The target was the autoinducer 1 sensor kinase/phosphatase LuxN from Alcaligenaceae.

Target sequence: MNEVRAMRVLLVDDNEMGSELLAEFLALSNLETRCAATGAEALELVNTFAPDAVLLDILLPDMDGYELAKRLRERANPPRIYALSGLARHERRDAINGIFTGWIEKPADPDALLAILHEAN

Starting minibinder sequence: MITVTATVTKDEDGVYHLDLRAEDDDGNVLAEGILSQKGKRATRKRFRSKNNPEAARAMLAELLKVYYEVVEAEEEQQ

Predicted structure:
Amino acid sequence: MNEVRAMRVLLVDDNEMGSELLAEFLALSNLETRCAATGAEALELVNTFAPDAVLLDILLPDMDGYELAKRLRERANPPRIYALSGLARHERRDAINGIFTGWIEKPADPDALLAILHEAN
Amino acid sequence: MITVTATVTKDEDGVYHLDLRAEDDDGNVLAEGILSQKGKRATRKRFRSKNNPEAARAMLAELLKVYYEVVEAEEEQQ
């Protein structure tokens, strides 16, 4: 069945150094990564990179991260969508069940994050 | 065994300086890294490993934890 290919992960966070560091960690773990600093950049990259998973910060400079997640869910083959944020997840509880695959509070253990991505379900 | 040591300082200009070092039990440096950042802007980043992916990964994992706990958490309070 199965040609092994690297899982593709898109990181969406306006703190570019933090996202670059996480991307380097994921790359050492055989994940292919791209970074976007804005929601608009993320929407462009999704068309060309076709990520399997998106990790996004709710606080983005150009749009609400919930709106970004909603647009990603509406794609024909949507990626898994994880919120990676310092915000308390109960602020928007009623919107989460239909949009996010998971919610990860910062500071996440990087190895635990990797395990979550590989669980795939 | 790989031991990662992290040193974090904040200078008078508000720039964070993170210095990390991964060593084996004999004290050999297997990987090292520095990061300097003010706010959300990186001012300097340099990471080196001596062809030891396990040590590089351990150092980056520790750096991510320190980064989120010290630098990004402070910024999110603004």

Every structure and outcome described here was computed, and none rests on a binding measurement.

The first round changed Tyr67 to Phe in the binder's helix and was predicted to diminish binding. The tyrosine had lain against target Asn15, Met17, Gly18 and Leu21 and hydrogen-bonded to Asn15. Phenylalanine, lacking the hydroxyl, lost that bond and the Leu21 contact, and binder Lys65 lost its salt bridge to target Asp109. These losses plausibly explained the decline. The starting design remained the incumbent, the best so far and the base for the next substitution.

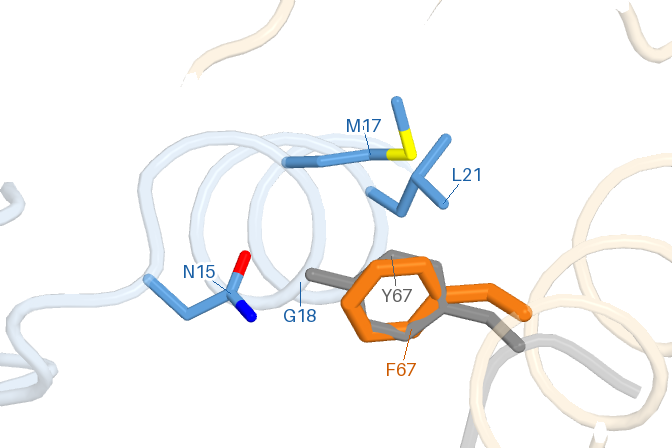
Tyr67 to Phe, with the old side chain in gray, the new one in orange, and target Asn15, Met17, Gly18 and Leu21 in blue. The close-ups each come from a single predicted structure, whose polar contacts are dashed; the text counts only contacts that most of the models share.

Round two combined Arg57 to His, Leu64 to Ser and Glu72 to Gln along the binder's helix, and was far inferior by the score. Arg57 had formed a salt bridge with target Asp111, Glu72 another with target Lys106, and Leu64 had occupied a hydrophobic patch. The variant could not be placed reliably, and the damage could not be assigned to any one substitution.

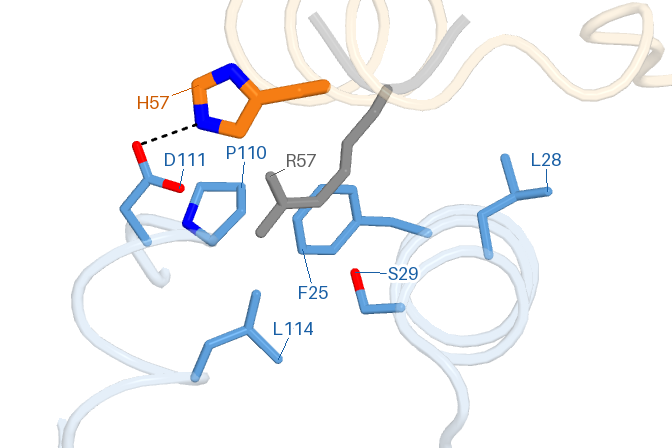
Arg57 to His, near target Phe25, Ser29 and Asp111.

Changing binder Arg57 to Tyr alone was expected to hurt. Arginine had touched target Phe25, hydrogen-bonded to Ser29 and paired with Asp111. No dependable complex emerged for tyrosine, so it was only an inference that a rigid, neutral ring suited this site less than a flexible, positive chain.

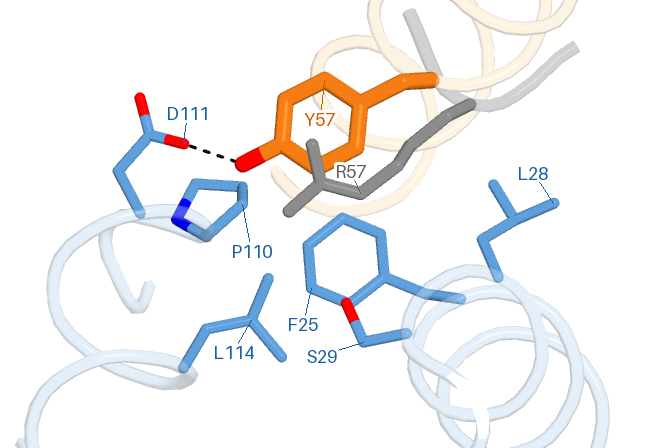
Arg57 to Tyr, with target Phe25, Leu28, Ser29 and Asp111.

In round four, binder Tyr67 to Glu was computed to be strongly unfavorable. The binding geometry became uncertain. A likely cause was the replacement of a ring that covered target Met17, Gly18 and Leu21 with a carboxylate, which is costly to remove from water.

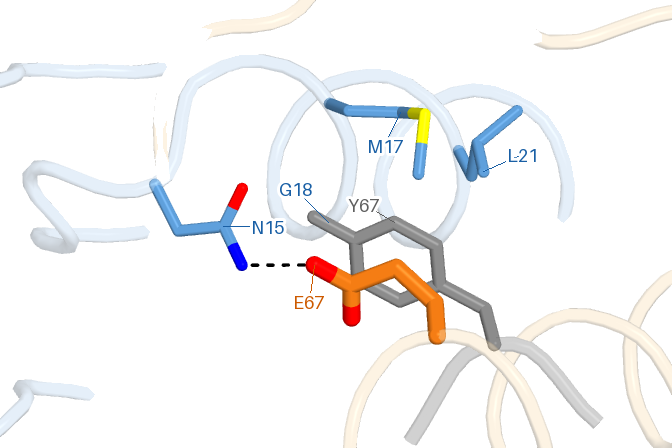
Tyr67 to Glu, facing target Asn15, Met17, Gly18 and Leu21.

With Tyr67 changed to Leu, the binder was less likely to bind, by the model. Leucine was hydrophobic but offered neither tyrosine's flat face nor a hydrogen bond to target Asn15. Either loss could have mattered, though there was no trustworthy structure to check.

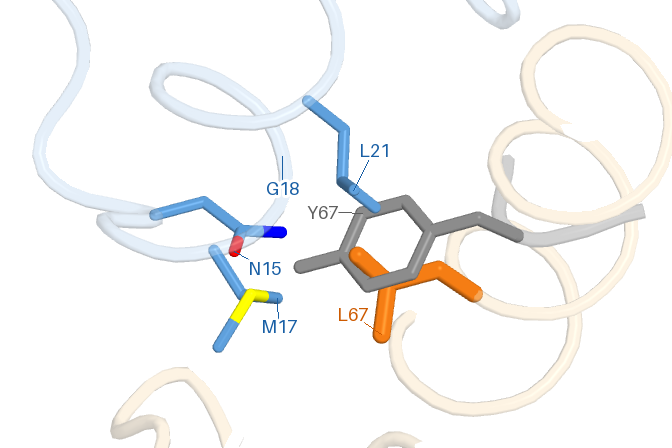
Tyr67 to Leu, beside target Asn15, Met17, Gly18 and Leu21.

Round six changed Lys45 to Leu on the binder's fourth strand and was predicted to diminish binding sharply. Lysine had rested against target Met17 while forming salt bridges with Glu20 and Glu24. The leucine variant had no settled position on the target. Its short, branched side chain perhaps gave up those charge pairs without reaching enough surface to compensate.

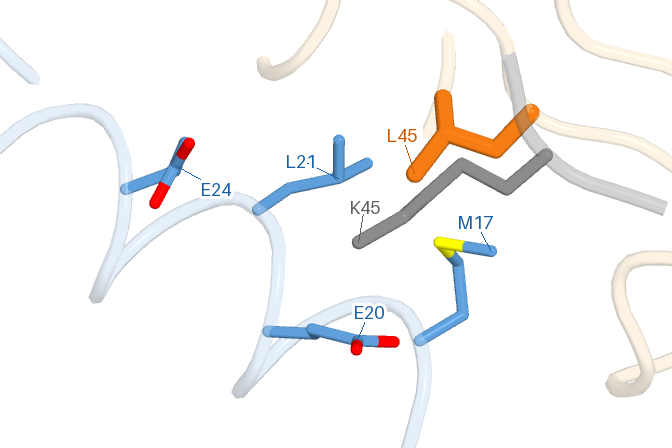
Lys45 to Leu, with target Met17, Glu20, Leu21 and Glu24.

Leu63 to Phe, in the binder's helix, came out inferior by the score. Leucine had made a hydrophobic contact with target Leu21. The larger ring may have crowded that spot, although the modelled complex was too uncertain to show it.

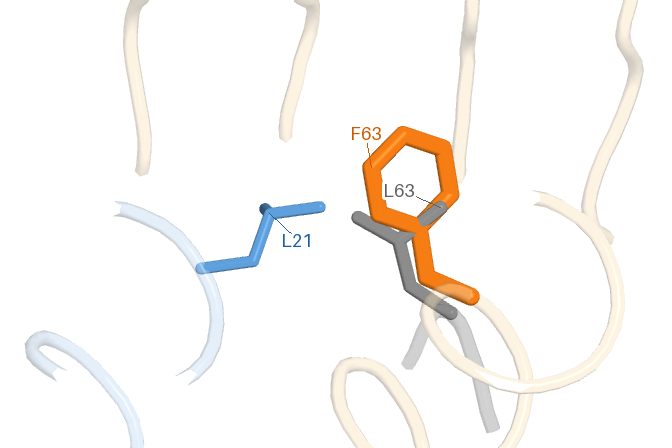
Leu63 to Phe, next to target Leu21.

Round eight joined binder Gln37 to Arg, Tyr67 to Ala and Glu72 to Phe, a set expected to hurt badly. Gln37, on the third strand, had touched target Met17, while Tyr67 and Glu72 had both met target Asn15. The substitutions removed the tyrosine ring and the charge that paired with target Lys106, but their separate effects were unknown and no reliable arrangement resulted.

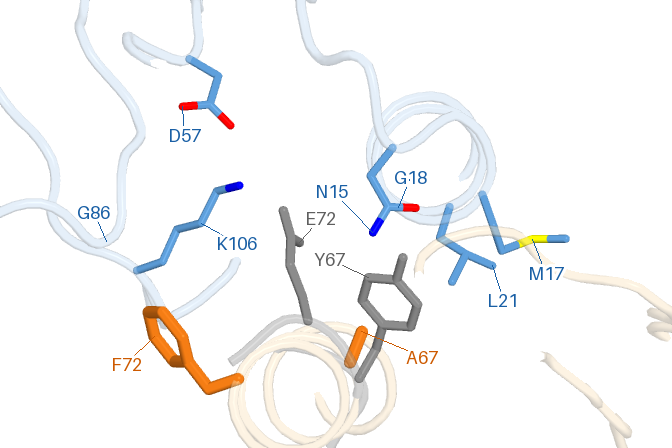
Tyr67 to Ala and Glu72 to Phe, overlaid on the earlier design's pose, with target Asn15, Met17, Gly86 and Lys106.

On the binder's third strand, Leu35 to Phe was computed to be unfavorable. The ring kept leucine's contact with target Met17 and also reached Leu21, and binder Lys40 gained a backbone hydrogen bond to target Glu16. However, binder Lys45 left target Met17, binder Phe47 left target Leu21, and the salt bridge from binder Lys65 to target Asp109 broke. The extra bulk seemed to gain its contact at its neighbors' expense.

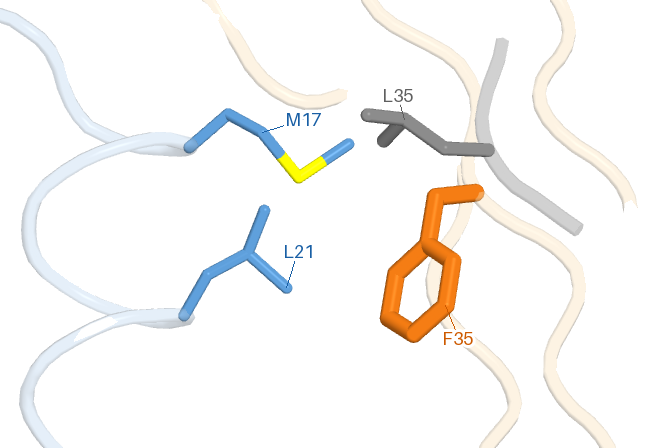
Leu35 to Phe, alongside target Met17 and Leu21.

Round ten, Leu64 to Gln, made the binder much less likely to bind, by the model. Leucine had sat among target Leu21, Leu22, Phe25 and Pro110. The variant's placement was unresolved, but a polar amide would probably have lacked hydrogen-bond partners among those nonpolar side chains.

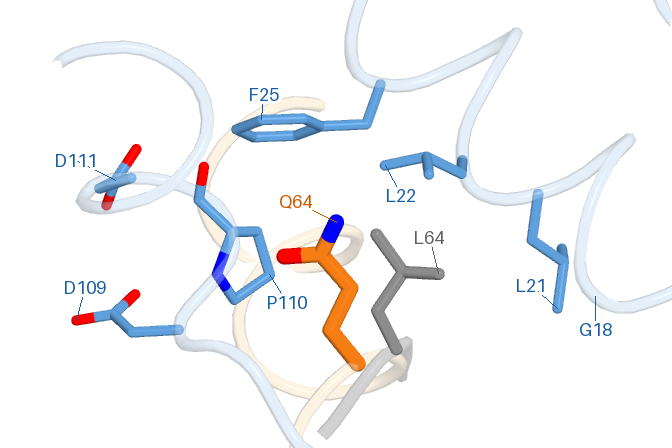
Leu64 to Gln, overlaid on the earlier design's pose, with target Leu21, Leu22, Phe25 and Pro110.

Binder Arg57 to Glu, Tyr67 to Phe and Glu72 to Asp were made together and were predicted to diminish binding greatly. No credible complex was obtained. Glu57 might have repelled target Asp111, and the shorter Asp72 might have fallen short of target Lys106, but this round isolated neither effect.

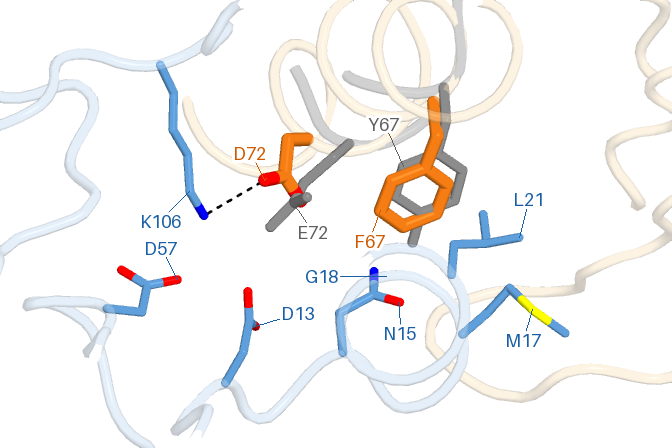
Tyr67 to Phe and Glu72 to Asp, near target Asp13, Asn15, Met17 and Lys106.

In round twelve, Ala61 to Glu in the binder's helix was far inferior by the score. Alanine's methyl group had fitted against target Pro110, between Asp109 and Asp111. Glutamate presumably brought too much bulk and the wrong charge, though its contacts could not be established.

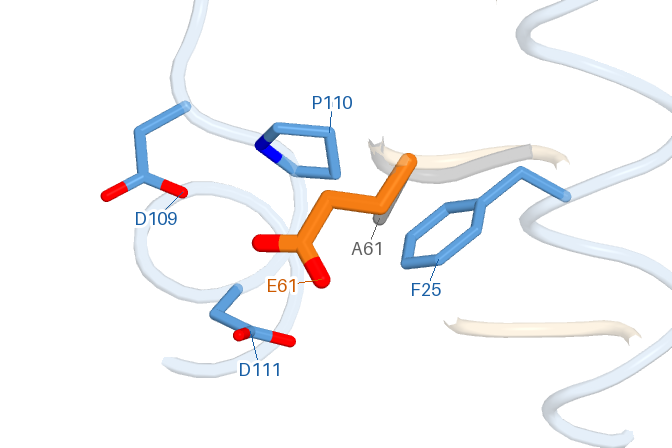
Ala61 to Glu, with target Phe25, Asp109, Pro110 and Asp111.

Binder Lys45 to Phe left predicted binding about unchanged, and the starting design stayed the incumbent. The salt bridges to target Glu20 and Glu24 disappeared, but the ring spread over Met17, Glu20 and Leu21. Elsewhere, binder Phe47 left target Leu21, binder Leu64 left target Phe25, and binder Arg57 lost its pairing with target Asp111 while settling against Ser29. Set beside the leucine result, this suggested that a broad enough contact could stand in for the charge at binder position 45.

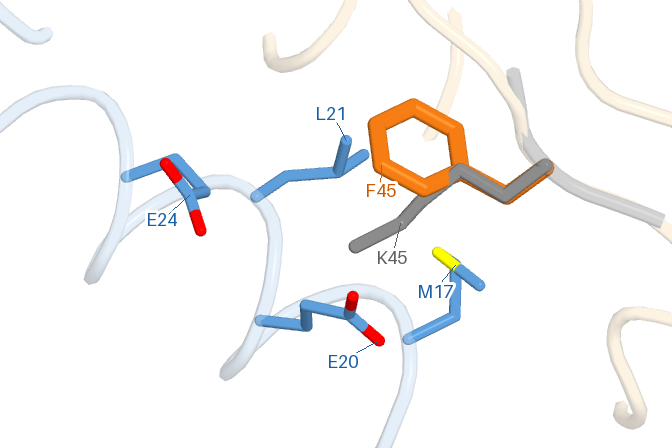
Lys45 to Phe, facing target Met17, Glu20, Leu21 and Glu24.

Round fourteen changed binder Arg57 to Lys, which was predicted to boost binding and gave a new incumbent. Lysine kept the contact with target Phe25 and the hydrogen bond to Ser29, and now also lay along Leu28 and Ser29. The salt bridge to target Asp111 was lost, so a close fit against this target helix apparently mattered more than that charge pair.

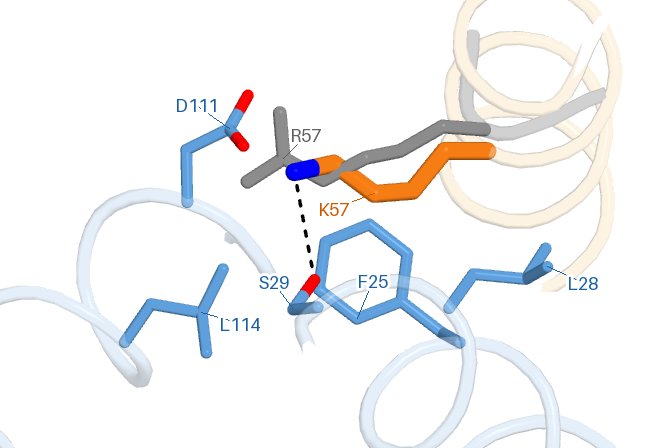
Arg57 to Lys, beside target Phe25, Leu28, Ser29 and Asp111.

On the Lys57 binder, Ser49 to Arg and Lys50 to Met in a loop, with Leu63 to Gly in the helix, were computed to be favorable, and all were carried forward. Position 49 had no lasting target contact before or after, Met50 only grazed target Glu24 and Leu28, and Gly63 kept just a trace of the contact with target Leu21. The binder shifted, bringing its Leu18 onto target Met17 and Leu21 and letting its Gln37 hydrogen-bond to the Met17 backbone. Binder Ala42 and Lys45 left Met17, and Lys45 lost its salt bridge to target Glu20. Removing the leucine may have made room for this movement, but no single substitution could be credited.

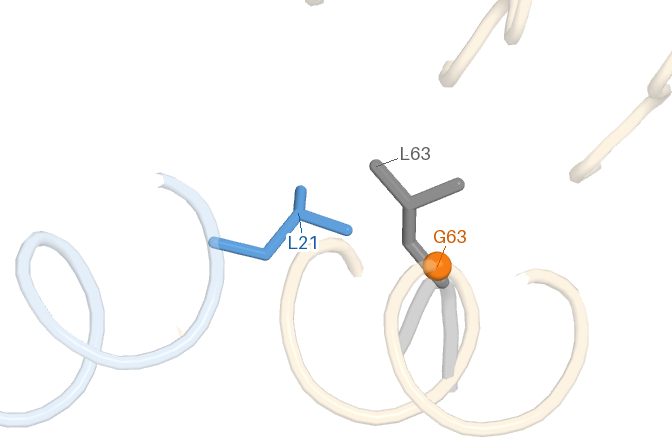
Leu63 to Gly, next to target Leu21.

Round sixteen tried Tyr67 to Leu on this new incumbent, was about level by the score, and was not kept. Tyrosine had been touching target Met17 and Gly18 and hydrogen-bonding to Asn15, whereas leucine retained only Met17. Binder Glu72 lost its contacts with target Asn15 and Lys106 but also moved away from the like charge of Asp13. Binder Gln37 gained a hydrogen bond to target Asn15, which may have helped offset a substitution that had been unfavorable earlier.

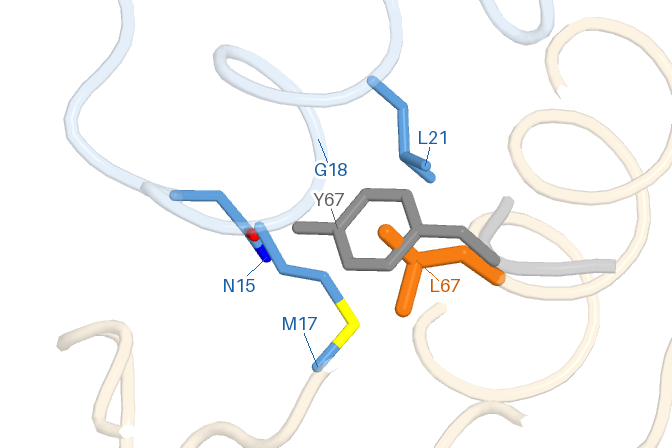
Tyr67 to Leu, with target Asn15, Met17, Gly18 and Leu21.

Arg41 to Ala, on the binder's fourth strand, was expected neither to help nor to hurt, and the incumbent stood. Both residues only brushed target Glu16, so the long side chain probably contributed little. Binder Glu72 lost some close contact with target Lys106 at no evident cost.

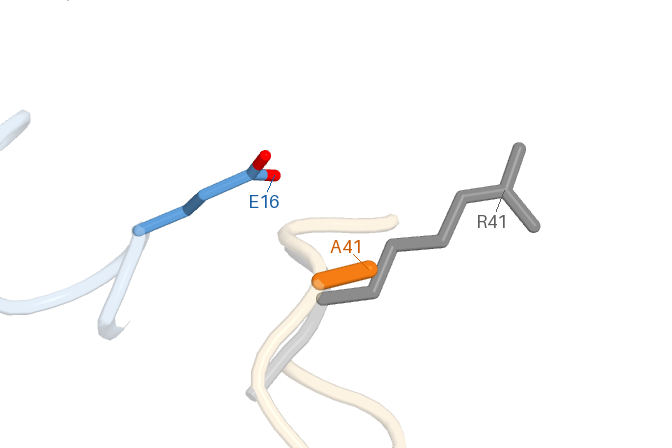
Arg41 to Ala, near target Glu16.

Round eighteen returned to binder Tyr67 to Phe, which was superior to the incumbent by the score and was kept. The ring lay against target Asn15, Met17 and Gly18. Hydrogen bonds to Asn15 from binder Tyr67 and Glu72 gave way to new ones from binder Gln37 and Glu75, while binder Ala42 lost some contact with target Glu16. Asn15 had gained no such replacement partners in the first round, which may explain why the same substitution had opposite outcomes.

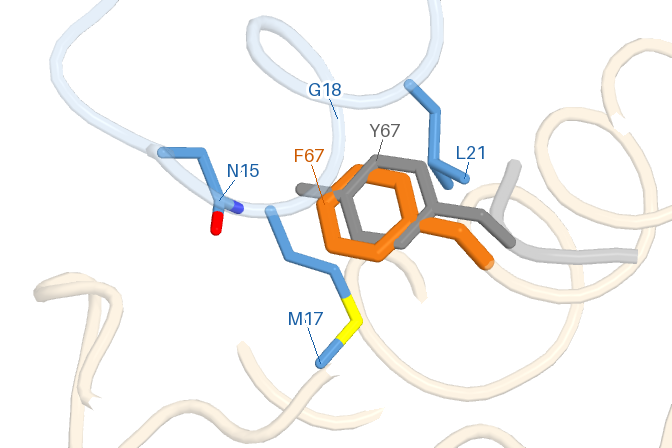
Tyr67 to Phe, facing target Asn15, Met17, Gly18 and Leu21.

That design was the best overall. It carried Ser49 to Arg, Lys50 to Met, Arg57 to Lys, Leu63 to Gly and Tyr67 to Phe, had a confidently modelled interface, and was far more likely to bind than the starting design, by the model.

Final sequence: MITVTATVTKDEDGVYHLDLRAEDDDGNVLAEGILSQKGKRATRKRFRRMNNPEAAKAMLAEGLKVFYEVVEAEEEQQ

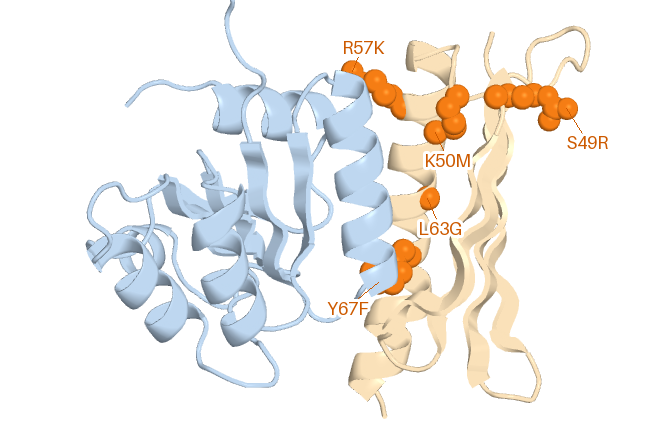
The whole final complex, with the target in pale blue, the binder in pale orange, and side chains that differ from the start as orange spheres.

The predictions favored a binder that covered the target's hydrophobic helix face with closely fitting side chains. Binder Leu18 and Leu35 met target Met17 and Leu21, binder Leu64 met target Gly18, Leu21 and Leu22, and binder Leu60 met target Glu24 and Phe25. The binder's small Ala61 suited target Pro110. Lysine did best at binder position 57, against target Phe25, Leu28 and Ser29, and an aromatic ring did best at position 67, with phenylalanine preferred only where other residues took over the hydrogen bonding to target Asn15. Around this core, binder Gln37 bonded to target Asn15 and the nearby backbone, binder Lys40 and Glu72 paired with target Asp14 and Lys106 respectively, and binder Tyr68 lay against target Gly86, Lys106 and Pro107, although none of these binder residues was varied alone.

The predictions disfavored a polar residue at binder position 64, glutamate at 61 or 67, leucine at 45, tyrosine at 57, and the extra bulk of phenylalanine at 35 or 63. Those preferences came from the starting design, and position 67 showed that a substitution could deserve another look once the binder had shifted on the target.